# Mutating a nanobody against a Leptonema illini ACT domain protein

Our target is an amino acid-binding ACT domain protein from Leptonema illini.

Target sequence: MKSFSCTVAGDRELILEIRTPSIKEGTLYRLSAAIYSLDLDIYSGDIDTLEEDGELYSYDRFVLRTMVDGSARKLSEIGLKLGMLMEALLSDDSDPEELIRAGEKEIPRPESFFEAGVEVLFDQNTEKGETTMYLEAPDRPGLLFTVARLLFRHDVNIVSATLRSTYGGHARDLFHLQSKGKPLSAEKIEALSSFLSQFTASEN

Starting nanobody, numbered sequentially like the target: EVQLVESGGGLVQAGGSLRLFCAASGFTIGDYYVAWLRQAPGKRREWVALIKTDGSTRYADSVKDRFTISRDNAKNTVSLQMNSLKPEDTAIYFCARVVKLLLTLWGQGTQVTVSS

Folding the sequences together gives this model.
């Protein structure tokens, strides 16, 4: 069962709560595209995979900030647009990048984010059956989309995540990852690490 | 044999201080990034601090300005000075070596308990 709630919470804040079937891969990739396409900044987020009656679902909560000065009415209009975009993206297999182009925004390029000083570490947490990815980067619109796209393209599912904006304008994000219900293989970590190492100071 | 061994854990009252040590054998600790992580009962392991080969450091927000990671190349150790400890700092603390962005070579951990 899918549900969506977007509530105005202060001058420039929206609280987004989403429940989706977790069997649909790329949910966060699609969600982050919708958020980015409306120029919304993620102040914080919590993404969980939960179980009810033997079936898995994703429960996501975001605190979003708009860059546009606005009344509660304008914020409510943005929330309604977000809901419409999410329904469209989650209800069919349309390409999230097409959504961004339709909104006349440039597709974020990995080079633009990762060359700005991204820190990434992987922790093989075999006790939990997951691979944890720690990420710190300058907090800019499109960061989550860029990360979620990278993971999706490597057949990596985000089981849960904690997204936080730090004092000083950085994002510090924690992702718990699986591929086909298991921790990432050494080969997959190597592929991700080789790609990401181009943009970090690797000295090993 | 290549290993890391943590030490220095214990019981301390809130507001107190404790210093943890991570001793490397079989390799030169200064050639690698080294991280401290912690795991409280029933929680996922979380990153705490990182020291890079050039000596630069990074900290989780929850410990910034209270914890300091440092390296002593002569003793082949990395340490974590923990000040202004809070009950929520209670956890098993681990050090790990980083190879190609992957945290590896974990020690067995050292328990830190902060009483209120």
């Amino acid at each position: 069962m899918k549900s969506f709630s977007c509530t105005v919470a202060g001058d420039r804040e929206l609280i987004l709560e989403i429940r989706t079937p977790s069997i649909k891969e790329g949910t966060l990739y699609r969600l982050s595209a919708a958020i980015y396409s409306l120029d919304l900044d993620i102040y914080s987020g919590d993404i969980d995979t939960l179980e009810e009656d033997g079936e898995l679902y994703s429960y996501d909560r975001f605190v979003l900030r708009t860059m546009v000065d606005g009344s509660a009415r304008k914020l409510s209009e943005i929330g309604l647009k977000l809901g419409m975009l999410m329904e469209a993206l989650l209800s069919d297999d349309s390409d999230p990048e097409e959504l961004i182009r339709a909104g006349e925004k440039e597709i974020p390029r990995p080079e633009s984010f990762f060359e700005a000083g991204v820190e990434v570490l992987f922790d093989q947490n075999t006790e939990k059956g997951e691979t944890t990815m720690y990420l710190e980067a300058p907090d800019r619109p499109g960061l989550l989309f860029t990360v979620a796209r990278l993971l999706f393209r490597h057949d990596v599912n985000i089981v849960s995540a904690t997204l936080r904006s730090t004092y000083g304008g950085h994002a510090r994000d924690l992702f718990h990852l699986q591929s086909k219900g298991k921790p990432l293989s050494a080969e997959k970590i190597e592929a991700l690490s080789s790609f990401l190492s181009q943009f970090t100071a690797s000295e090993n | 044999e290549v290993q890391l061994v943590e030490s220095g854990g214990g019981l301390v009252q809130a507001g107190g201080s404790l210093r943890l040590f991570c001793a490397a054998s079989g390799f030169t600790i200064g050639d690698y990034y080294v991280a401290w992580l912690r795991q409280a009962p029933g929680k996922r392991r979380e990153w705490v601090a990182l020291i890079k080969t050039d000596g630069s450091t990074r900290y989780a927000d929850s410990v910034k300005d209270r914890f300091t990671i440092s390296r002593d190349n002569a003793k082949n150790t990395v340490s974590l000075q923990m000040n202004s400890l809070k009950p929520e700092d209670t956890a098993i603390y681990f050090c790990a070596r980083v190879v190609k962005l992957l945290l590896t070579l974990w020690g067995q951990g050292t328990q830190v308990t902060v009483s209120s």

Every structure and outcome here is a computed prediction, not a measurement.

## V99Y

The V99Y variant is predicted to keep its affinity. Neither valine nor tyrosine at this CDR3 position makes lasting contact with the target, which may be why the ring is tolerated. The starting design remains our parent sequence, the best so far.

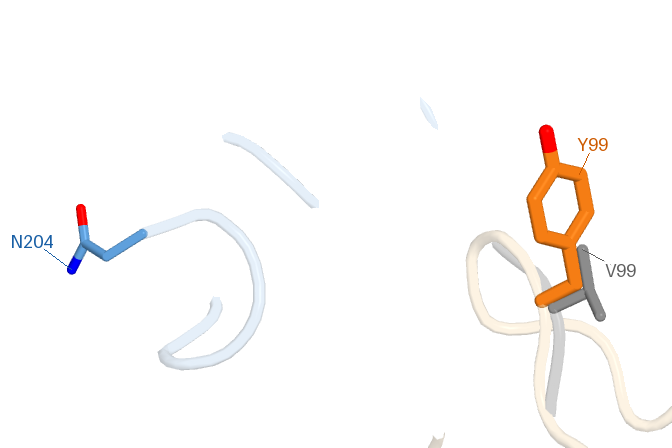
V99Y near target N204, with the old side chain gray, the new one orange and target residues blue. Each close-up shows one of several predicted models, with close polar atoms joined by dashes; the text counts only contacts that most of the models share.

## Y59V+V98I+V99T

Following Y59V+V98I+V99T, we expect much weaker binding than with the parent sequence. CDR2 position 59 keeps its backbone hydrogen bond to target R172, CDR3 position 98 still rests against target L121, and 99 stays uninvolved. Binder L50 loses contact with L121, but that hardly explains such a drop. We drop all three mutations.

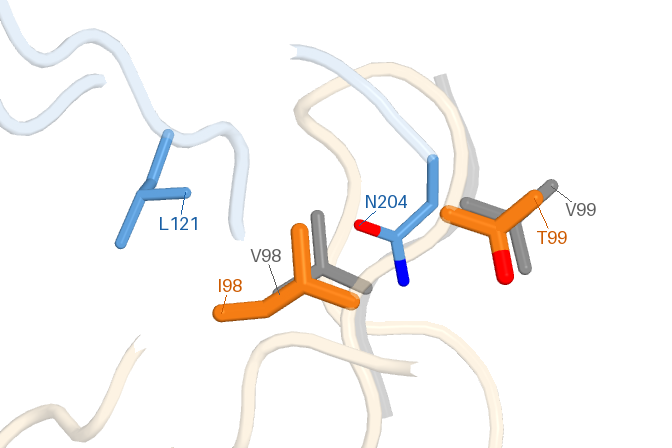
V98I and V99T with target L121 and N204.

## L103Y

Adding L103Y should make binding far weaker. This CDR3 leucine sits against target F122 and D123 and forms a backbone-to-backbone hydrogen bond with F122, a strand residue. With tyrosine, no reliable complex emerges. Perhaps the ring is too bulky to let the backbones meet, and we keep leucine.

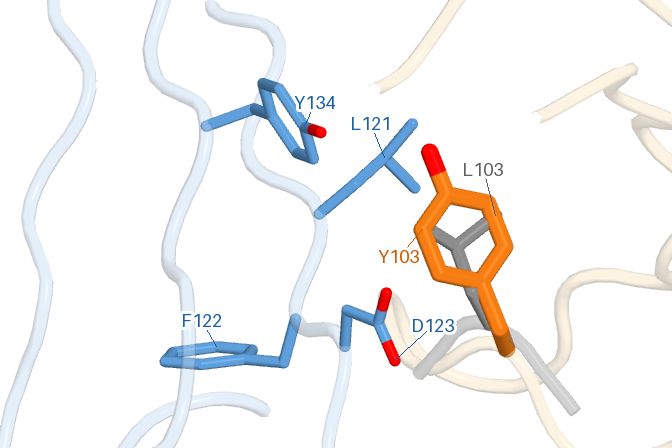
L103Y with target L121, F122, D123 and Y134.

## T104E

Now T104E, which improves predicted affinity. Neither residue at this CDR3 position holds a contact with the target, so the contacts offer no explanation. This variant becomes the parent sequence.

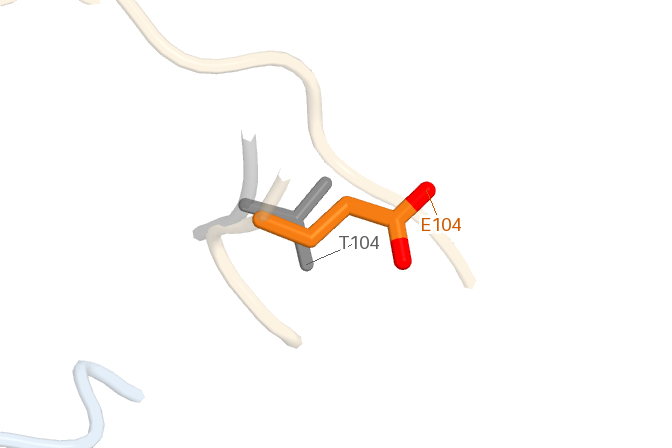
T104E, with no target residue close enough to draw.

## Y32D+L103Y

As far as predicted binding goes, Y32D+L103Y is highly detrimental. Binder Y32, in CDR1, only grazes target N204, whereas L103 lies against the target's strand. Again the complex cannot be placed reliably. L103Y did that alone, so we learn little about Y32D, and we keep neither.

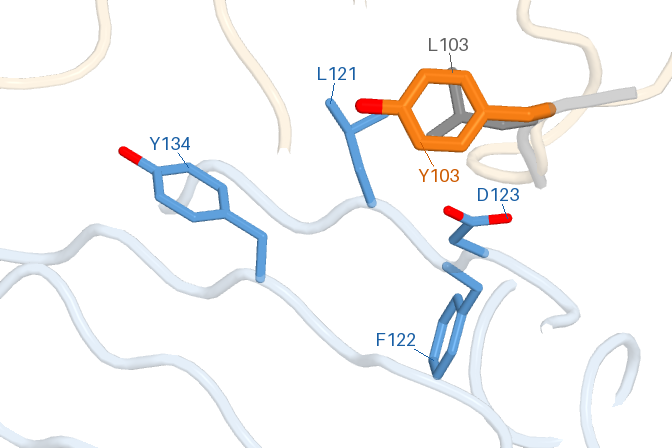
L103Y with target L121, F122, D123 and Y134.

## L101R+E104D

Next comes L101R+E104D, and modelled binding improves. In CDR3, L101 lies against target V120, F122, S193 and L196, with a backbone hydrogen bond to F122. Arginine preserves all this, reaches N204 and adds hydrogen bonds to S193 and S197. Its long stem can plausibly stand in for leucine while its tip reaches the helix serines. Binder D104 still has no lasting contact.

Elsewhere, binder L37 gains contact with target Y134, while binder Y59 and D61 lose their bonds to target R172. We cannot divide the credit, and both mutations enter the parent sequence.

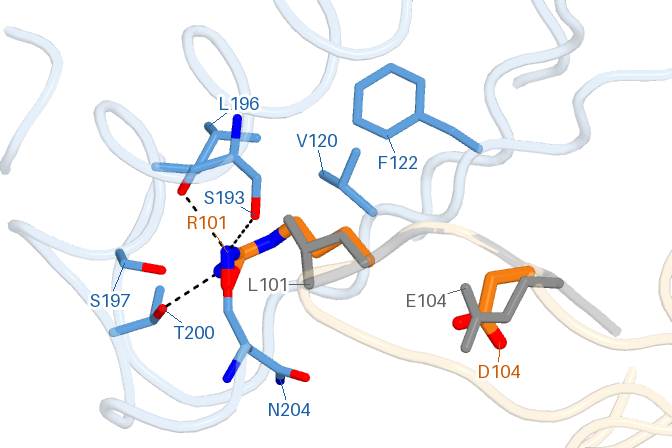
L101R and E104D with target V120, F122, S193, L196 and S197.

## Y33H+K100Y

The Y33H+K100Y variant is expected to lose much of its affinity. In CDR1, histidine gives up Y33's hydrogen bond and packing with target N204. In CDR3, Y100 still touches target E190, but loses lysine's salt bridge to it and the backbone hydrogen bond to target S193. Binder R101 also lets go of S193's hydrogen bonds. The missing charge is a plausible cause, though it is not isolated here. Neither mutation stays.

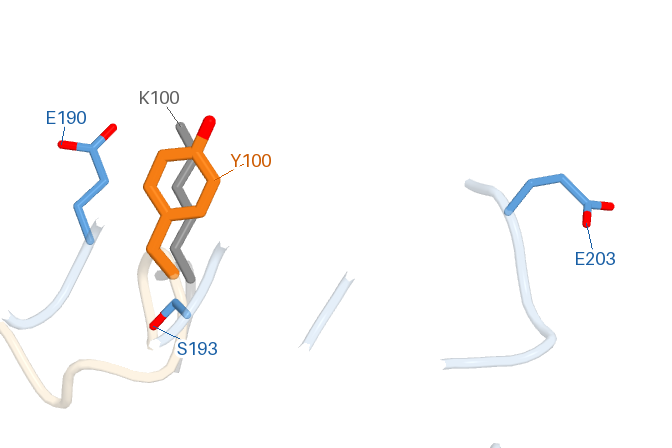
K100Y with target E190, S193 and E203.

## L50Y+K100R

Following L50Y+K100R, the target should be bound less well than by the parent sequence. In CDR2, tyrosine turns glancing contacts into a hydrogen bond with target E119 and packing against L121. Binder R100 retains the E190 salt bridge and adds hydrogen bonds to target S194 and N204.

So extra contacts need not help. Framework R44 loses its hydrogen bond to target H176, and framework D61 leaves target T166, suggesting that the larger side chains shift the fit. We keep the parent sequence.

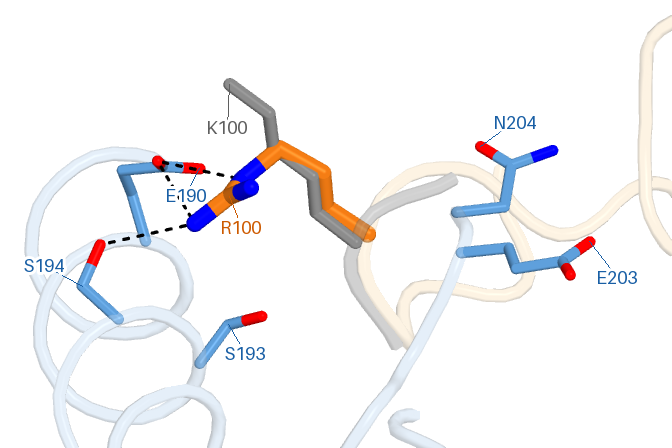
K100R with target E190, S193, S194, E203 and N204.

## K100I

Adding K100I should weaken binding sharply. Isoleucine merely brushes target S193 and N204, losing both the E190 salt bridge and the backbone hydrogen bond to S193. A short, branched hydrocarbon seems a poor match for this polar stretch of helix. Lysine stays.

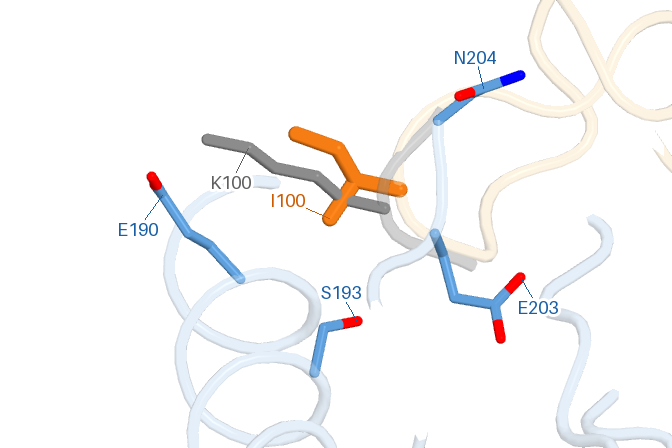
K100I with target E190, S193, E203 and N204.

## K100H

Consider K100H, which lowers predicted affinity. Histidine, shorter and mostly uncharged, loses target E190, and binder R44 loses its hydrogen bond to target H176. The backbone bond to target S193 survives, which may explain why the drop is smaller than with isoleucine. Again we keep lysine.

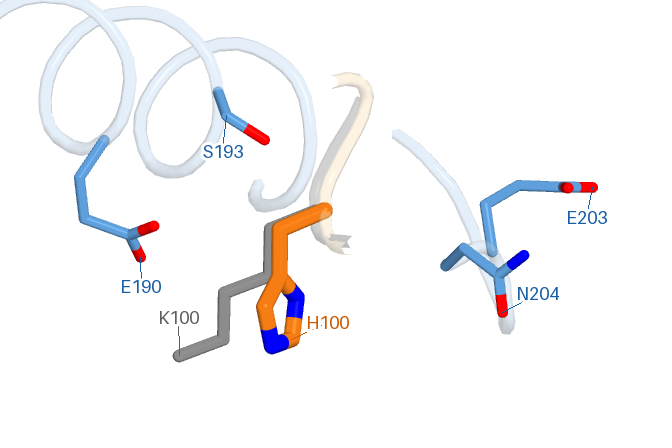
K100H with target E190, S193, E203 and N204.

## G30S+Y33D+V98I

For computed binding, G30S+Y33D+V98I is beneficial. In CDR1, position 30 has no lasting contact either way, and D33 gives up tyrosine's hold on target N204, so that contact appears dispensable. Binder I98 meets target L121, as valine did, with one more carbon.

In the framework, W47 gains contact with L121 and R44 with target L174, although R44 loses its salt bridge to target E130. This trial alone cannot tell us which mutation helps. All three join the parent sequence.

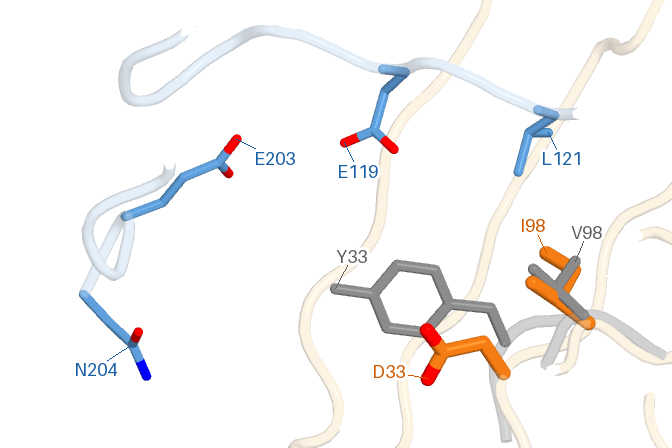
Y33D and V98I with target E119, L121, E203 and N204.

## L50Y+R58W+R101W

We turn to L50Y+R58W+R101W, where predicted binding worsens greatly. In the parent sequence, CDR2 residues L50 and R58 both touch target E119, with R58 forming a salt bridge, while R101 spans the target's strand and helix. The variant yields no dependable complex. Crowding by three aromatic rings and the loss of two positive charges are both possible causes. We discard the set.

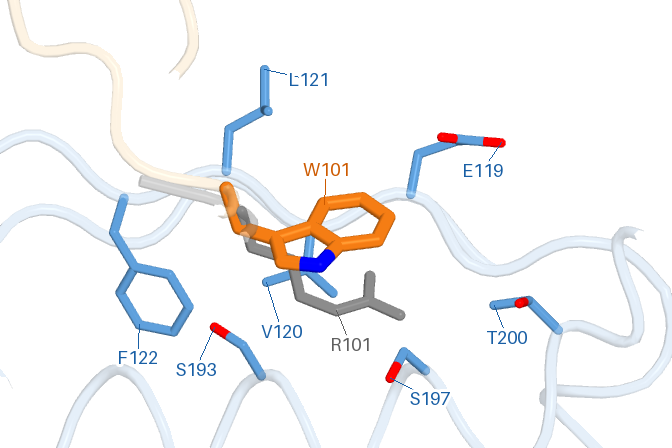
R101W with target V120, F122, S193 and S197.

## I98V

The I98V variant loses affinity in the prediction. Both side chains touch target L121, but isoleucine probably fills the space against that leucine better. This reversal isolates position 98, suggesting that V98I contributed to the gain from G30S+Y33D+V98I, even though it also appeared in the much weaker Y59V+V98I+V99T. Isoleucine stays.

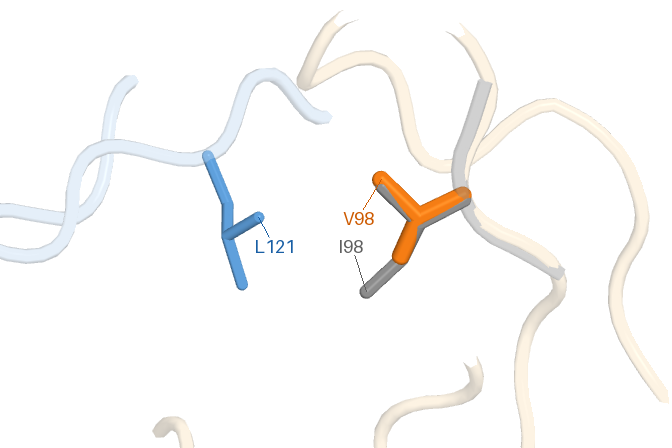
I98V with target L121.

## L50P+L103I

Following L50P+L103I, we expect far poorer binding. Binder L103 now nestles among target L121, F122, D123 and Y134. Isoleucine keeps the backbone bond to F122, but packs against only D123, perhaps because it branches closer to the backbone. Proline at binder position 50 scarcely reaches target E119 and could distort CDR2. Binder R58 gains a salt bridge to target E136, while R44 leaves target H176. Either mutation could be responsible, and neither is kept.

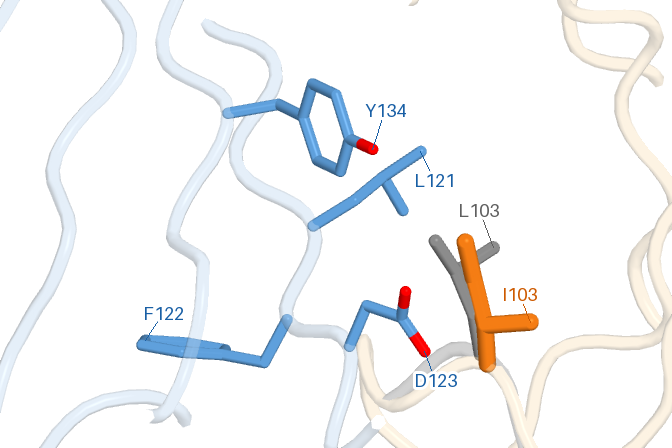
L103I with target L121, F122, D123 and Y134.

## D54S+R101S+L103V

Adding D54S+R101S+L103V should make binding much weaker. CDR2 position 54 has no lasting contact before or after. Binder S101 holds on to target V120 and F122 but no longer reaches S193, L196 or S197 on the helix. Binder V103 keeps its backbone bond to F122 but loses leucine's packing, and framework R45 loses its salt bridge to target D123. Backbone pairing seems insufficient without side chains that fill the space around it. The parent sequence stands.

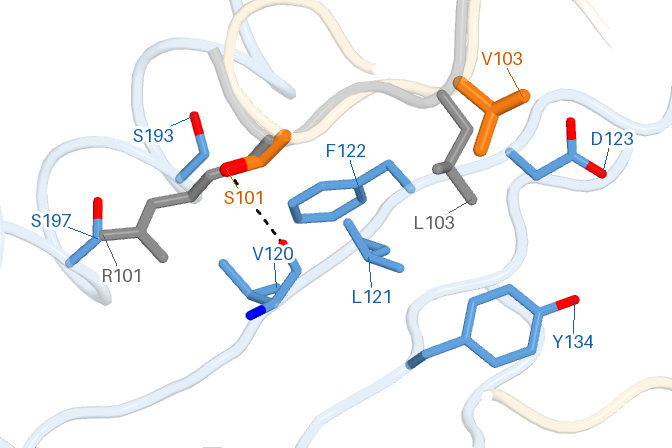
R101S and L103V with target V120, L121, F122, D123, Y134, S193 and S197.

## What this target wants from a binder

Our best design carries G30S+Y33D+V98I+L101R+T104D relative to the start. It is predicted to bind far better, with a confidently modelled interface.

Its sequence: EVQLVESGGGLVQAGGSLRLFCAASGFTISDYDVAWLRQAPGKRREWVALIKTDGSTRYADSVKDRFTISRDNAKNTVSLQMNSLKPEDTAIYFCARIVKRLLDLWGQGTQVTVSS

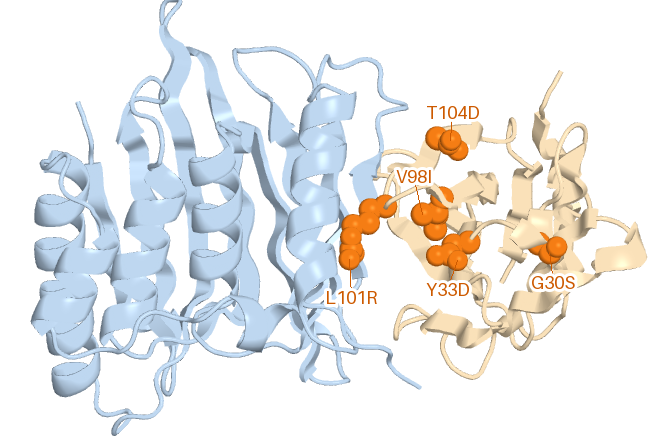
The final complex, with the target pale blue, the binder pale orange and side chains that differ from the start as orange spheres.

The predictions favor a CDR3 that pairs its backbone with target F122 through positions 101 and 103. They favor leucine at 103, isoleucine at 98 against target L121, and lysine at 100 for target E190. At 101, the preferred design has arginine, long enough to cover the hydrophobic patch and bond to target S197. Binder L102, never varied, touches target F122 and I189. An acidic residue at 104 is also favored, for reasons the contacts do not reveal.

Outside CDR3, the favored design meets target E119 with L50, K52 and R58, and target D123 with R45 and W106, while framework L37 and W47 rest on target Y134. None of these was tested alone.

The predictions argue against tyrosine at 103 and against giving up the positive charge at 100. Less certainly, because these mutations came in combinations, they disfavor isoleucine or valine at 103, serine or tryptophan at 101, arginine at 100, and replacing L50 or R58.